Side-chain replacements in an antibody against an iron-dependent repressor

The target surface covered by this antibody fragment (Fv) was built from helices, the loops adjoining them and neighbouring strands. It belonged to an iron-dependent repressor from Thermoplasmatales, and it mixed aliphatic side chains and prolines with charged groups. All structures and binding effects described here were predicted by computation, and none was measured.

Target sequence: MEITKKERDCIVKIKELSGSFPPRLSDLAVGLNIKPPTAIELLERLERKGLIKKEHGMIILTDNGNNEYSKIMLAHRTYETLLSMSGVSAEDACLQAEKIDYLMEPESMRHVLKSLGSPEKCPHGKPIPKE

Starting antibody: VH: EVQLVQSGAEVKKPGESLKISCKGSGYTFTSNGIGWVRQMPGKGLEWMGMISPKSGKTYYSEKFKVQVTISADKSISTAYLQWSSLKASDTAMYYCARTAYVGAPTLDYWGQGTLVTVSS VL: DIVMTQTPLSLSVTPGQPASISCRSSQSLDNKWLPNALHWYLQKPGQSPQLLIYEISNRFSGVPDRFSGSGSGTDFTLKISRVEAEDVGVYYCMQSLDWPYTFGQGTKVEIK

Residues are numbered sequentially along each chain, not by an antibody convention. At the start, light-chain Trp99 in CDR-L3 lay against target Ala29, Val30, Ile34, Lys35 and Pro36, with a backbone hydrogen bond to Lys35. In CDR-L1, light-chain Trp33 lay between a target helix and strand, and light-chain Lys32 formed a salt bridge with target Glu47. Each variant was compared with the parent sequence, meaning the best design up to that point, and its replacements were carried forward only if it did better.

Light-chain Trp99→Tyr was predicted to weaken binding. The variant could not be placed reliably on the target, so its contacts were unknown. Tyrosine is aromatic but smaller than tryptophan, and probably covered the patch from target Ala29 to Pro36 less completely.

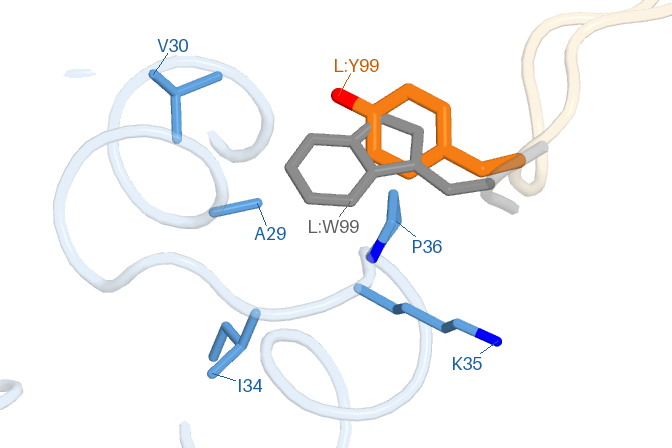
Light-chain Trp99→Tyr, with the old side chain in gray, the new one in orange and target Ala29, Val30, Ile34, Lys35 and Pro36 in blue. Dashes in these pictures mark polar contacts in a single prediction; the text follows the consensus of the predictions, so the two can differ.

Heavy-chain Asn32→Tyr + heavy-chain Lys57→Thr + light-chain Trp99→Tyr underperformed in silico. The asparagine had made no consistent contact, and the lysine had sat near the like charge of target Lys13. Threonine should have relieved that repulsion, yet no dependable binding geometry emerged, possibly because the tryptophan was again missing.

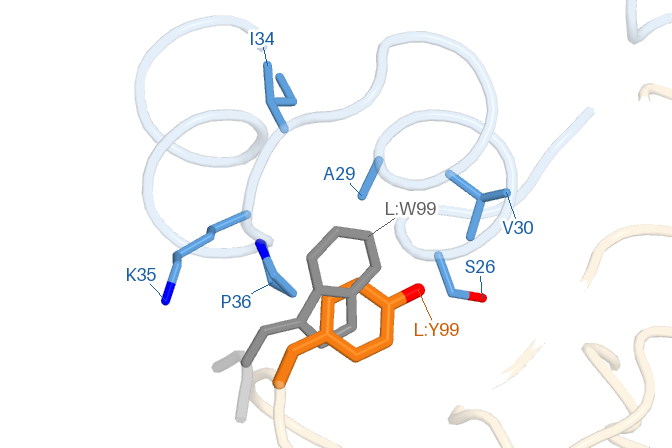
Light-chain Trp99→Tyr beside target Ser26, Ala29, Val30, Ile34, Lys35 and Pro36.

Heavy-chain Gly103→Glu + light-chain Leu34→Asp + light-chain Trp99→Tyr was disfavored by the calculation, and its position on the target was uncertain. The glycine had lacked a regular partner, whereas the leucine had rested against target Leu25, a poor neighbour for a carboxylate. Since the tryptophan replacement was unfavorable alone, the other two could not be judged.

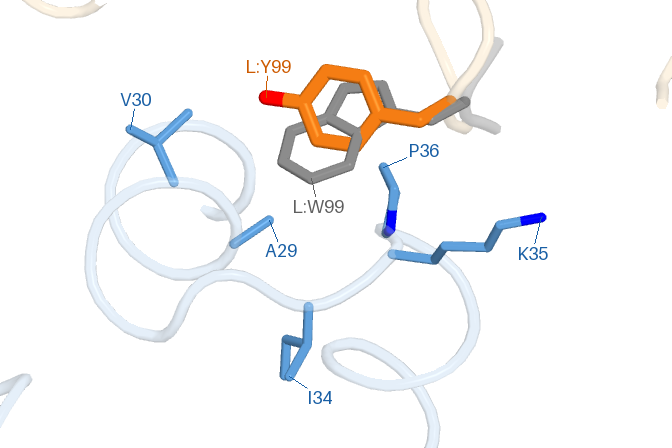
Light-chain Trp99→Tyr, overlaid on the parent complex, near target Ala29, Val30, Ile34, Lys35 and Pro36.

Heavy-chain Tyr101→Asp + light-chain Asp98→Leu was expected to reduce affinity. In the parent sequence, the tyrosine had leaned on target Arg24 and the aspartate on target Pro37. The variant gave no trustworthy structure, and either replacement or both could have been responsible.

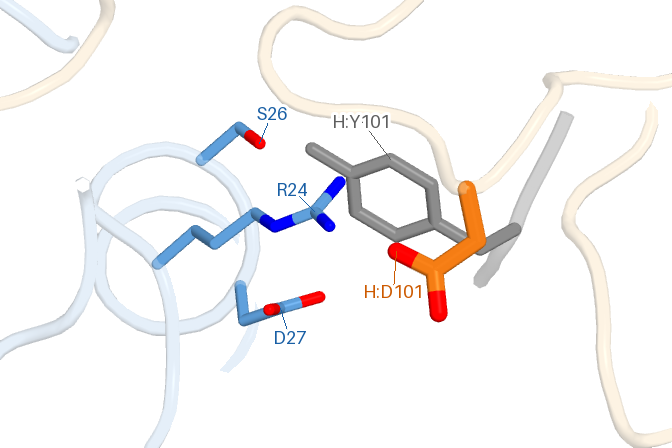
Heavy-chain Tyr101→Asp, overlaid on the parent complex, near target Arg24, Ser26 and Asp27.

Heavy-chain Tyr101→Pro + heavy-chain Gly103→Ser + light-chain Trp99→Tyr was predicted to destabilize the complex. It removed the ring next to target Arg24 and restricted the CDR-H3 backbone, and its binding mode remained unresolved. Losing the tryptophan may have been enough to explain the result.

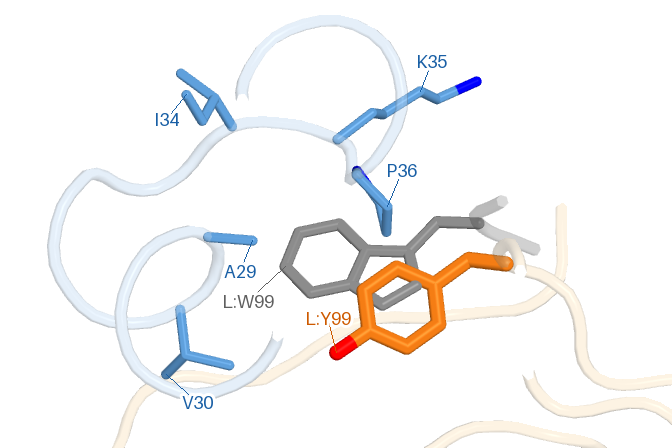
Light-chain Trp99→Tyr with target Ala29, Val30, Ile34, Lys35 and Pro36.

The calculation disfavored heavy-chain Pro105→Met. The proline had only grazed target Ser26, and the methionine variant could not be positioned with confidence, so contacts explained little. The proline ring may have helped to hold CDR-H3 in shape.

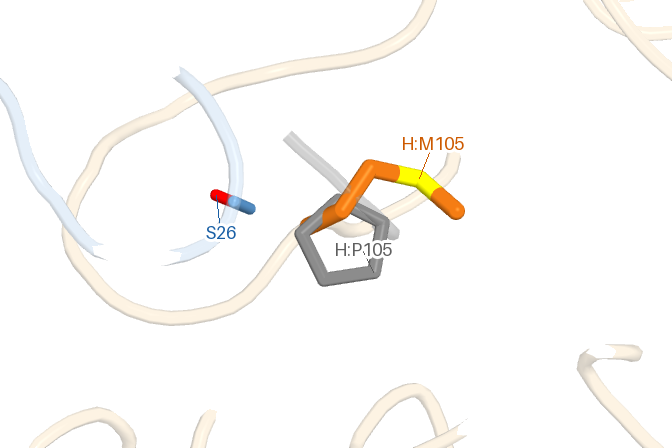
Heavy-chain Pro105→Met, overlaid on the parent complex, near target Ser26.

Heavy-chain Gly103→Arg left predicted binding about the same and was not retained. Neither residue engaged the target consistently, which suggested that this position had room for a long side chain but offered arginine no partner.

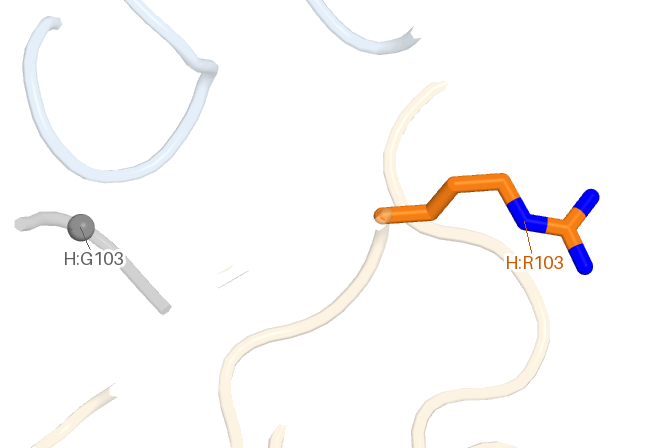
Heavy-chain Gly103→Arg, with the parent antibody overlaid on the variant complex and no target residue near enough to draw.

Light-chain Trp33→Val was expected to reduce affinity. The tryptophan had reached from target Ile40, Leu43, Glu44 and Glu47 on the helix to Ile52 and Lys54 on the strand. Short, branched valine presumably could not span that distance, although no reliable structure was obtained to confirm it.

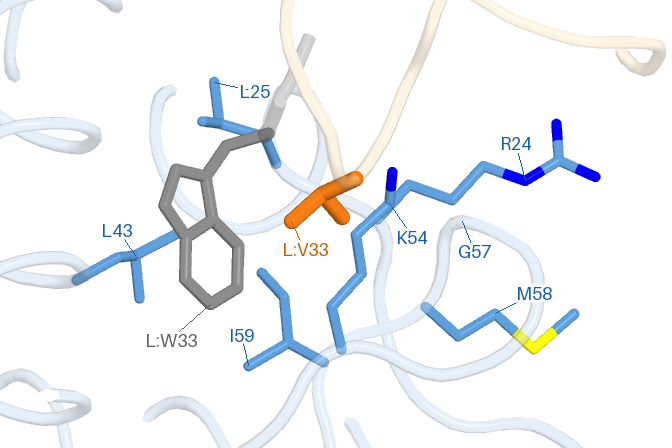
Light-chain Trp33→Val, overlaid on the parent complex, among target residues including Leu25, Leu43, Lys54 and Ile59.

Heavy-chain Val102→Gly + light-chain Leu97→Tyr was predicted to strengthen binding greatly and became the parent sequence. The valine had made no lasting contact, but the glycine formed a backbone hydrogen bond to target Arg24, perhaps because it allowed the loop more freedom. The leucine had only skimmed target Pro36, Pro37 and Ile40, whereas the larger tyrosine settled against Ile40. Elsewhere, light-chain Asp98 gained a salt bridge with target Lys35, while packing was lost between heavy-chain Tyr101 and target Arg24 and between light-chain Trp33 and target Ile40. Neither replacement was tried alone, so the credit belonged to the pair.

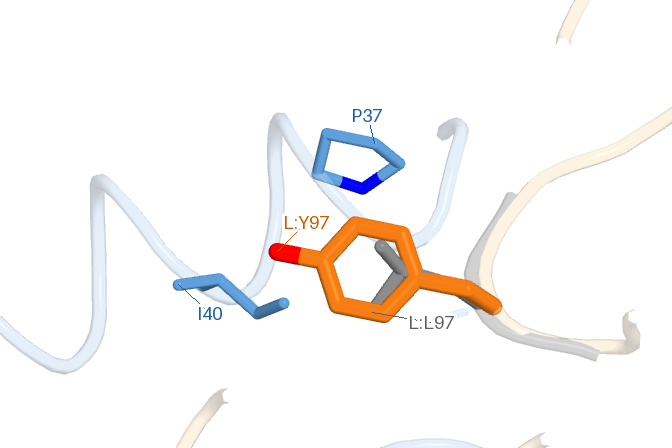
Light-chain Leu97→Tyr beside target Pro37 and Ile40.

Heavy-chain Tyr101→Asp outperformed the new parent sequence in silico and was carried forward. The tyrosine had by now only brushed target Arg24, Ser26, Asp27 and Val30. Aspartate, a good acceptor, formed a hydrogen bond with target Ser26, though the salt bridge from light-chain Asp98 to target Lys35 disappeared. The same replacement had been part of an unfavorable pair earlier, so either its companion or the different parent sequence had probably mattered.

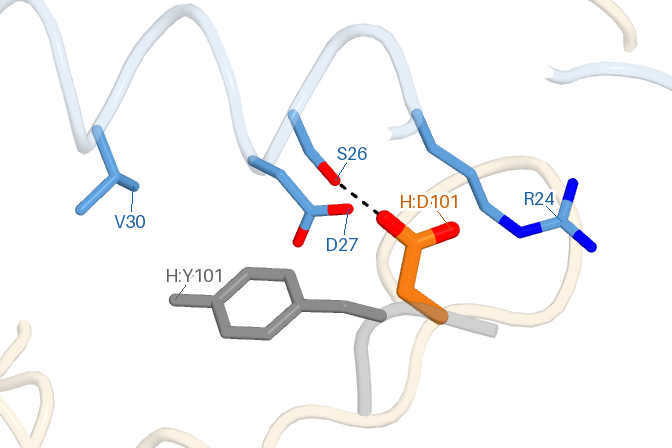
Heavy-chain Tyr101→Asp with target Arg24, Ser26, Asp27 and Val30.

Light-chain Lys32→Gln + Trp33→Tyr + Leu34→Trp was predicted to destabilize the complex. Glutamine kept neither the salt bridge with target Glu47 nor the contacts with target Lys54. The tyrosine hydrogen-bonded to target Leu43, Glu47 and Lys54, and the new tryptophan met target Leu25, Ile40, Leu43, Lys54 and Ile59. The antibody shifted, gaining heavy-chain contacts with target Phe21, Arg24 and Ser26. However, heavy-chain Lys57 lost a hydrogen bond to the backbone of target Gly31, and light-chain Tyr97 left target Ile40. The new contacts apparently did not repay those given up.

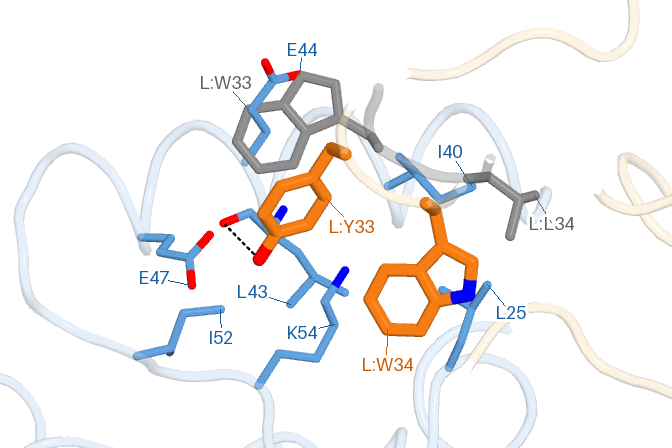
Light-chain Trp33→Tyr + Leu34→Trp, with the parent antibody overlaid on the variant complex, among target residues including Leu25, Leu43, Glu47 and Lys54.

A large reduction in affinity was expected for light-chain Lys32→Gln + Leu34→Gly. This pair removed both the charge facing target Glu47 and the nonpolar side chain against target Leu25, and no convincing bound arrangement was found. Light-chain Trp33 was still present, which suggested that it needed support from at least one of its neighbours.

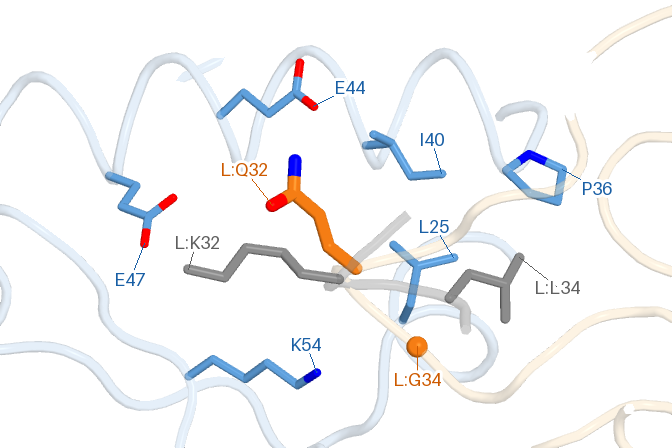
Light-chain Lys32→Gln + Leu34→Gly, overlaid on the parent complex, near target residues including Leu25, Ile40, Glu47 and Lys54.

Light-chain Trp33→His was predicted to weaken binding severely. The tryptophan had contacted target Leu43, Glu47, Ile52, Lys53, Lys54 and Ile59, but histidine lay against target Ile40 and Glu44, hydrogen-bonding to the latter. The antibody moved and picked up heavy-chain contacts with target Leu17, Phe21 and Asp27, while light-chain Asn31 parted from target Ile40 and light-chain Lys32 from target Glu47. As with valine, the smaller side chain seemed unable to bridge helix and strands.

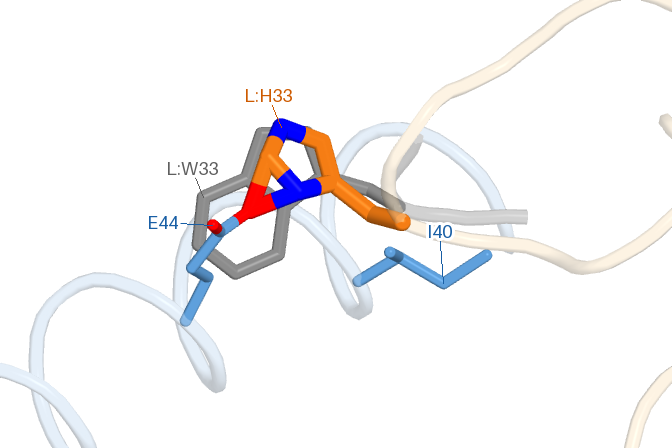
Light-chain Trp33→His, with the parent antibody overlaid on the variant complex, beside target Ile40 and Glu44.

Heavy-chain Tyr59→Asp was strongly disfavored by the calculation. The tyrosine had made only marginal contact with target Lys35, which might have seemed a good partner for aspartate, yet the variant could not be docked reliably. The contacts did not explain so large an effect.

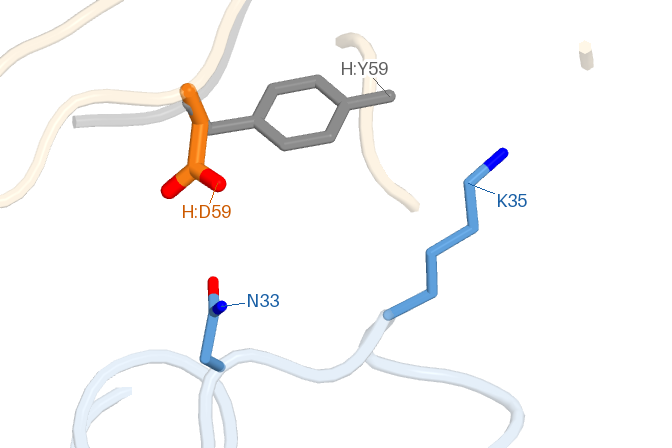
Heavy-chain Tyr59→Asp, overlaid on the parent complex, near target Asn33 and Lys35.

With heavy-chain Gly103→Asp, computed affinity was essentially unchanged, and the parent sequence stayed. Aspartate turned a glancing contact with target Arg24 into a salt bridge, but heavy-chain Asp101 lost its hydrogen bond to target Ser26. One polar interaction appeared to have been traded for another.

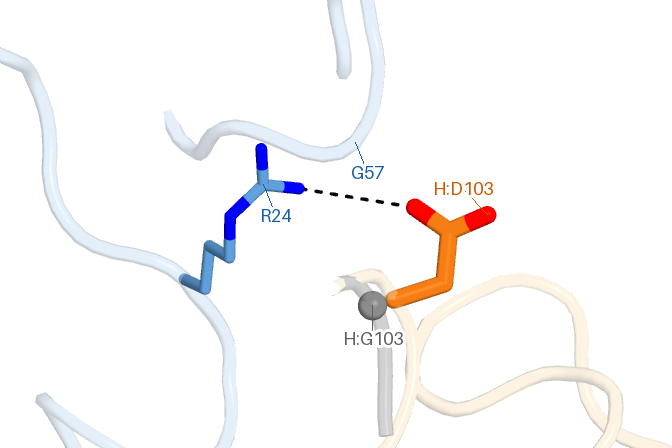
Heavy-chain Gly103→Asp with target Arg24 and Gly57.

Heavy-chain Lys54→Asp + Ser55→Leu + Asp101→Pro was expected to enhance affinity and was adopted. Heavy-chain position 54 had no persistent contact before or after. The leucine reached target Val30, a nonpolar match that serine had not made. The proline gave up the hydrogen bond to target Ser26, and light-chain Lys32 lost its packing against target Lys54 while keeping the backbone hydrogen bond. Added hydrophobic contact or a stiffer CDR-H3 could have helped, but the contributions were not separated.

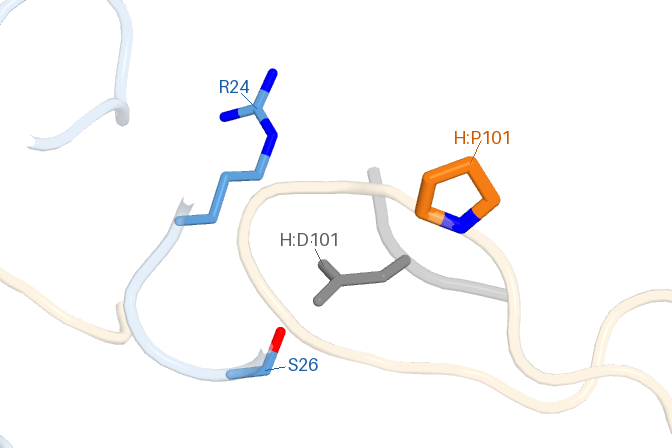
Heavy-chain Asp101→Pro near target Arg24 and Ser26.

That variant was the best overall and far outperformed the starting antibody in silico, with a confidently modelled interface. Relative to the start, it carried heavy-chain Lys54→Asp + Ser55→Leu + Tyr101→Pro + Val102→Gly and light-chain Leu97→Tyr.

Final antibody: VH: EVQLVQSGAEVKKPGESLKISCKGSGYTFTSNGIGWVRQMPGKGLEWMGMISPDLGKTYYSEKFKVQVTISADKSISTAYLQWSSLKASDTAMYYCARTAPGGAPTLDYWGQGTLVTVSS VL: DIVMTQTPLSLSVTPGQPASISCRSSQSLDNKWLPNALHWYLQKPGQSPQLLIYEISNRFSGVPDRFSGSGSGTDFTLKISRVEAEDVGVYYCMQSYDWPYTFGQGTKVEIK

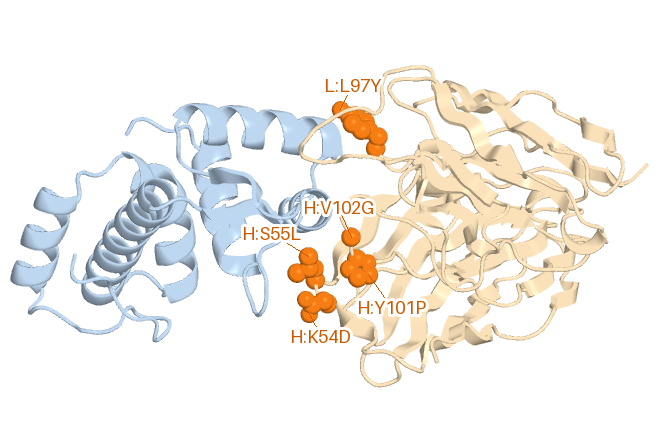
The whole final complex, with the target in pale blue, the antibody in pale orange and the side chains that differ from the start as orange spheres.

For this target, the predictions favored an interface carried by two large aromatic side chains: light-chain Trp33 between target Leu43 and the strands, and light-chain Trp99 on the patch from target Ala29 to Pro36. Around them, the preferred design placed a positive charge at light-chain 32 for target Glu47, an aliphatic residue at light-chain 34 for target Leu25 and Ile40, and a ring at light-chain 97 for target Pro37 and Ile40.

In the heavy chain, the predictions favored keeping Tyr59 and Pro105, along with combinations that put leucine at 55 against target Val30, proline at 101 and glycine at 102. Heavy-chain position 103 accepted either charge without benefit. The calculations argued against shrinking either tryptophan or replacing light-chain Lys32 and Leu34 together, even when new contacts appeared elsewhere.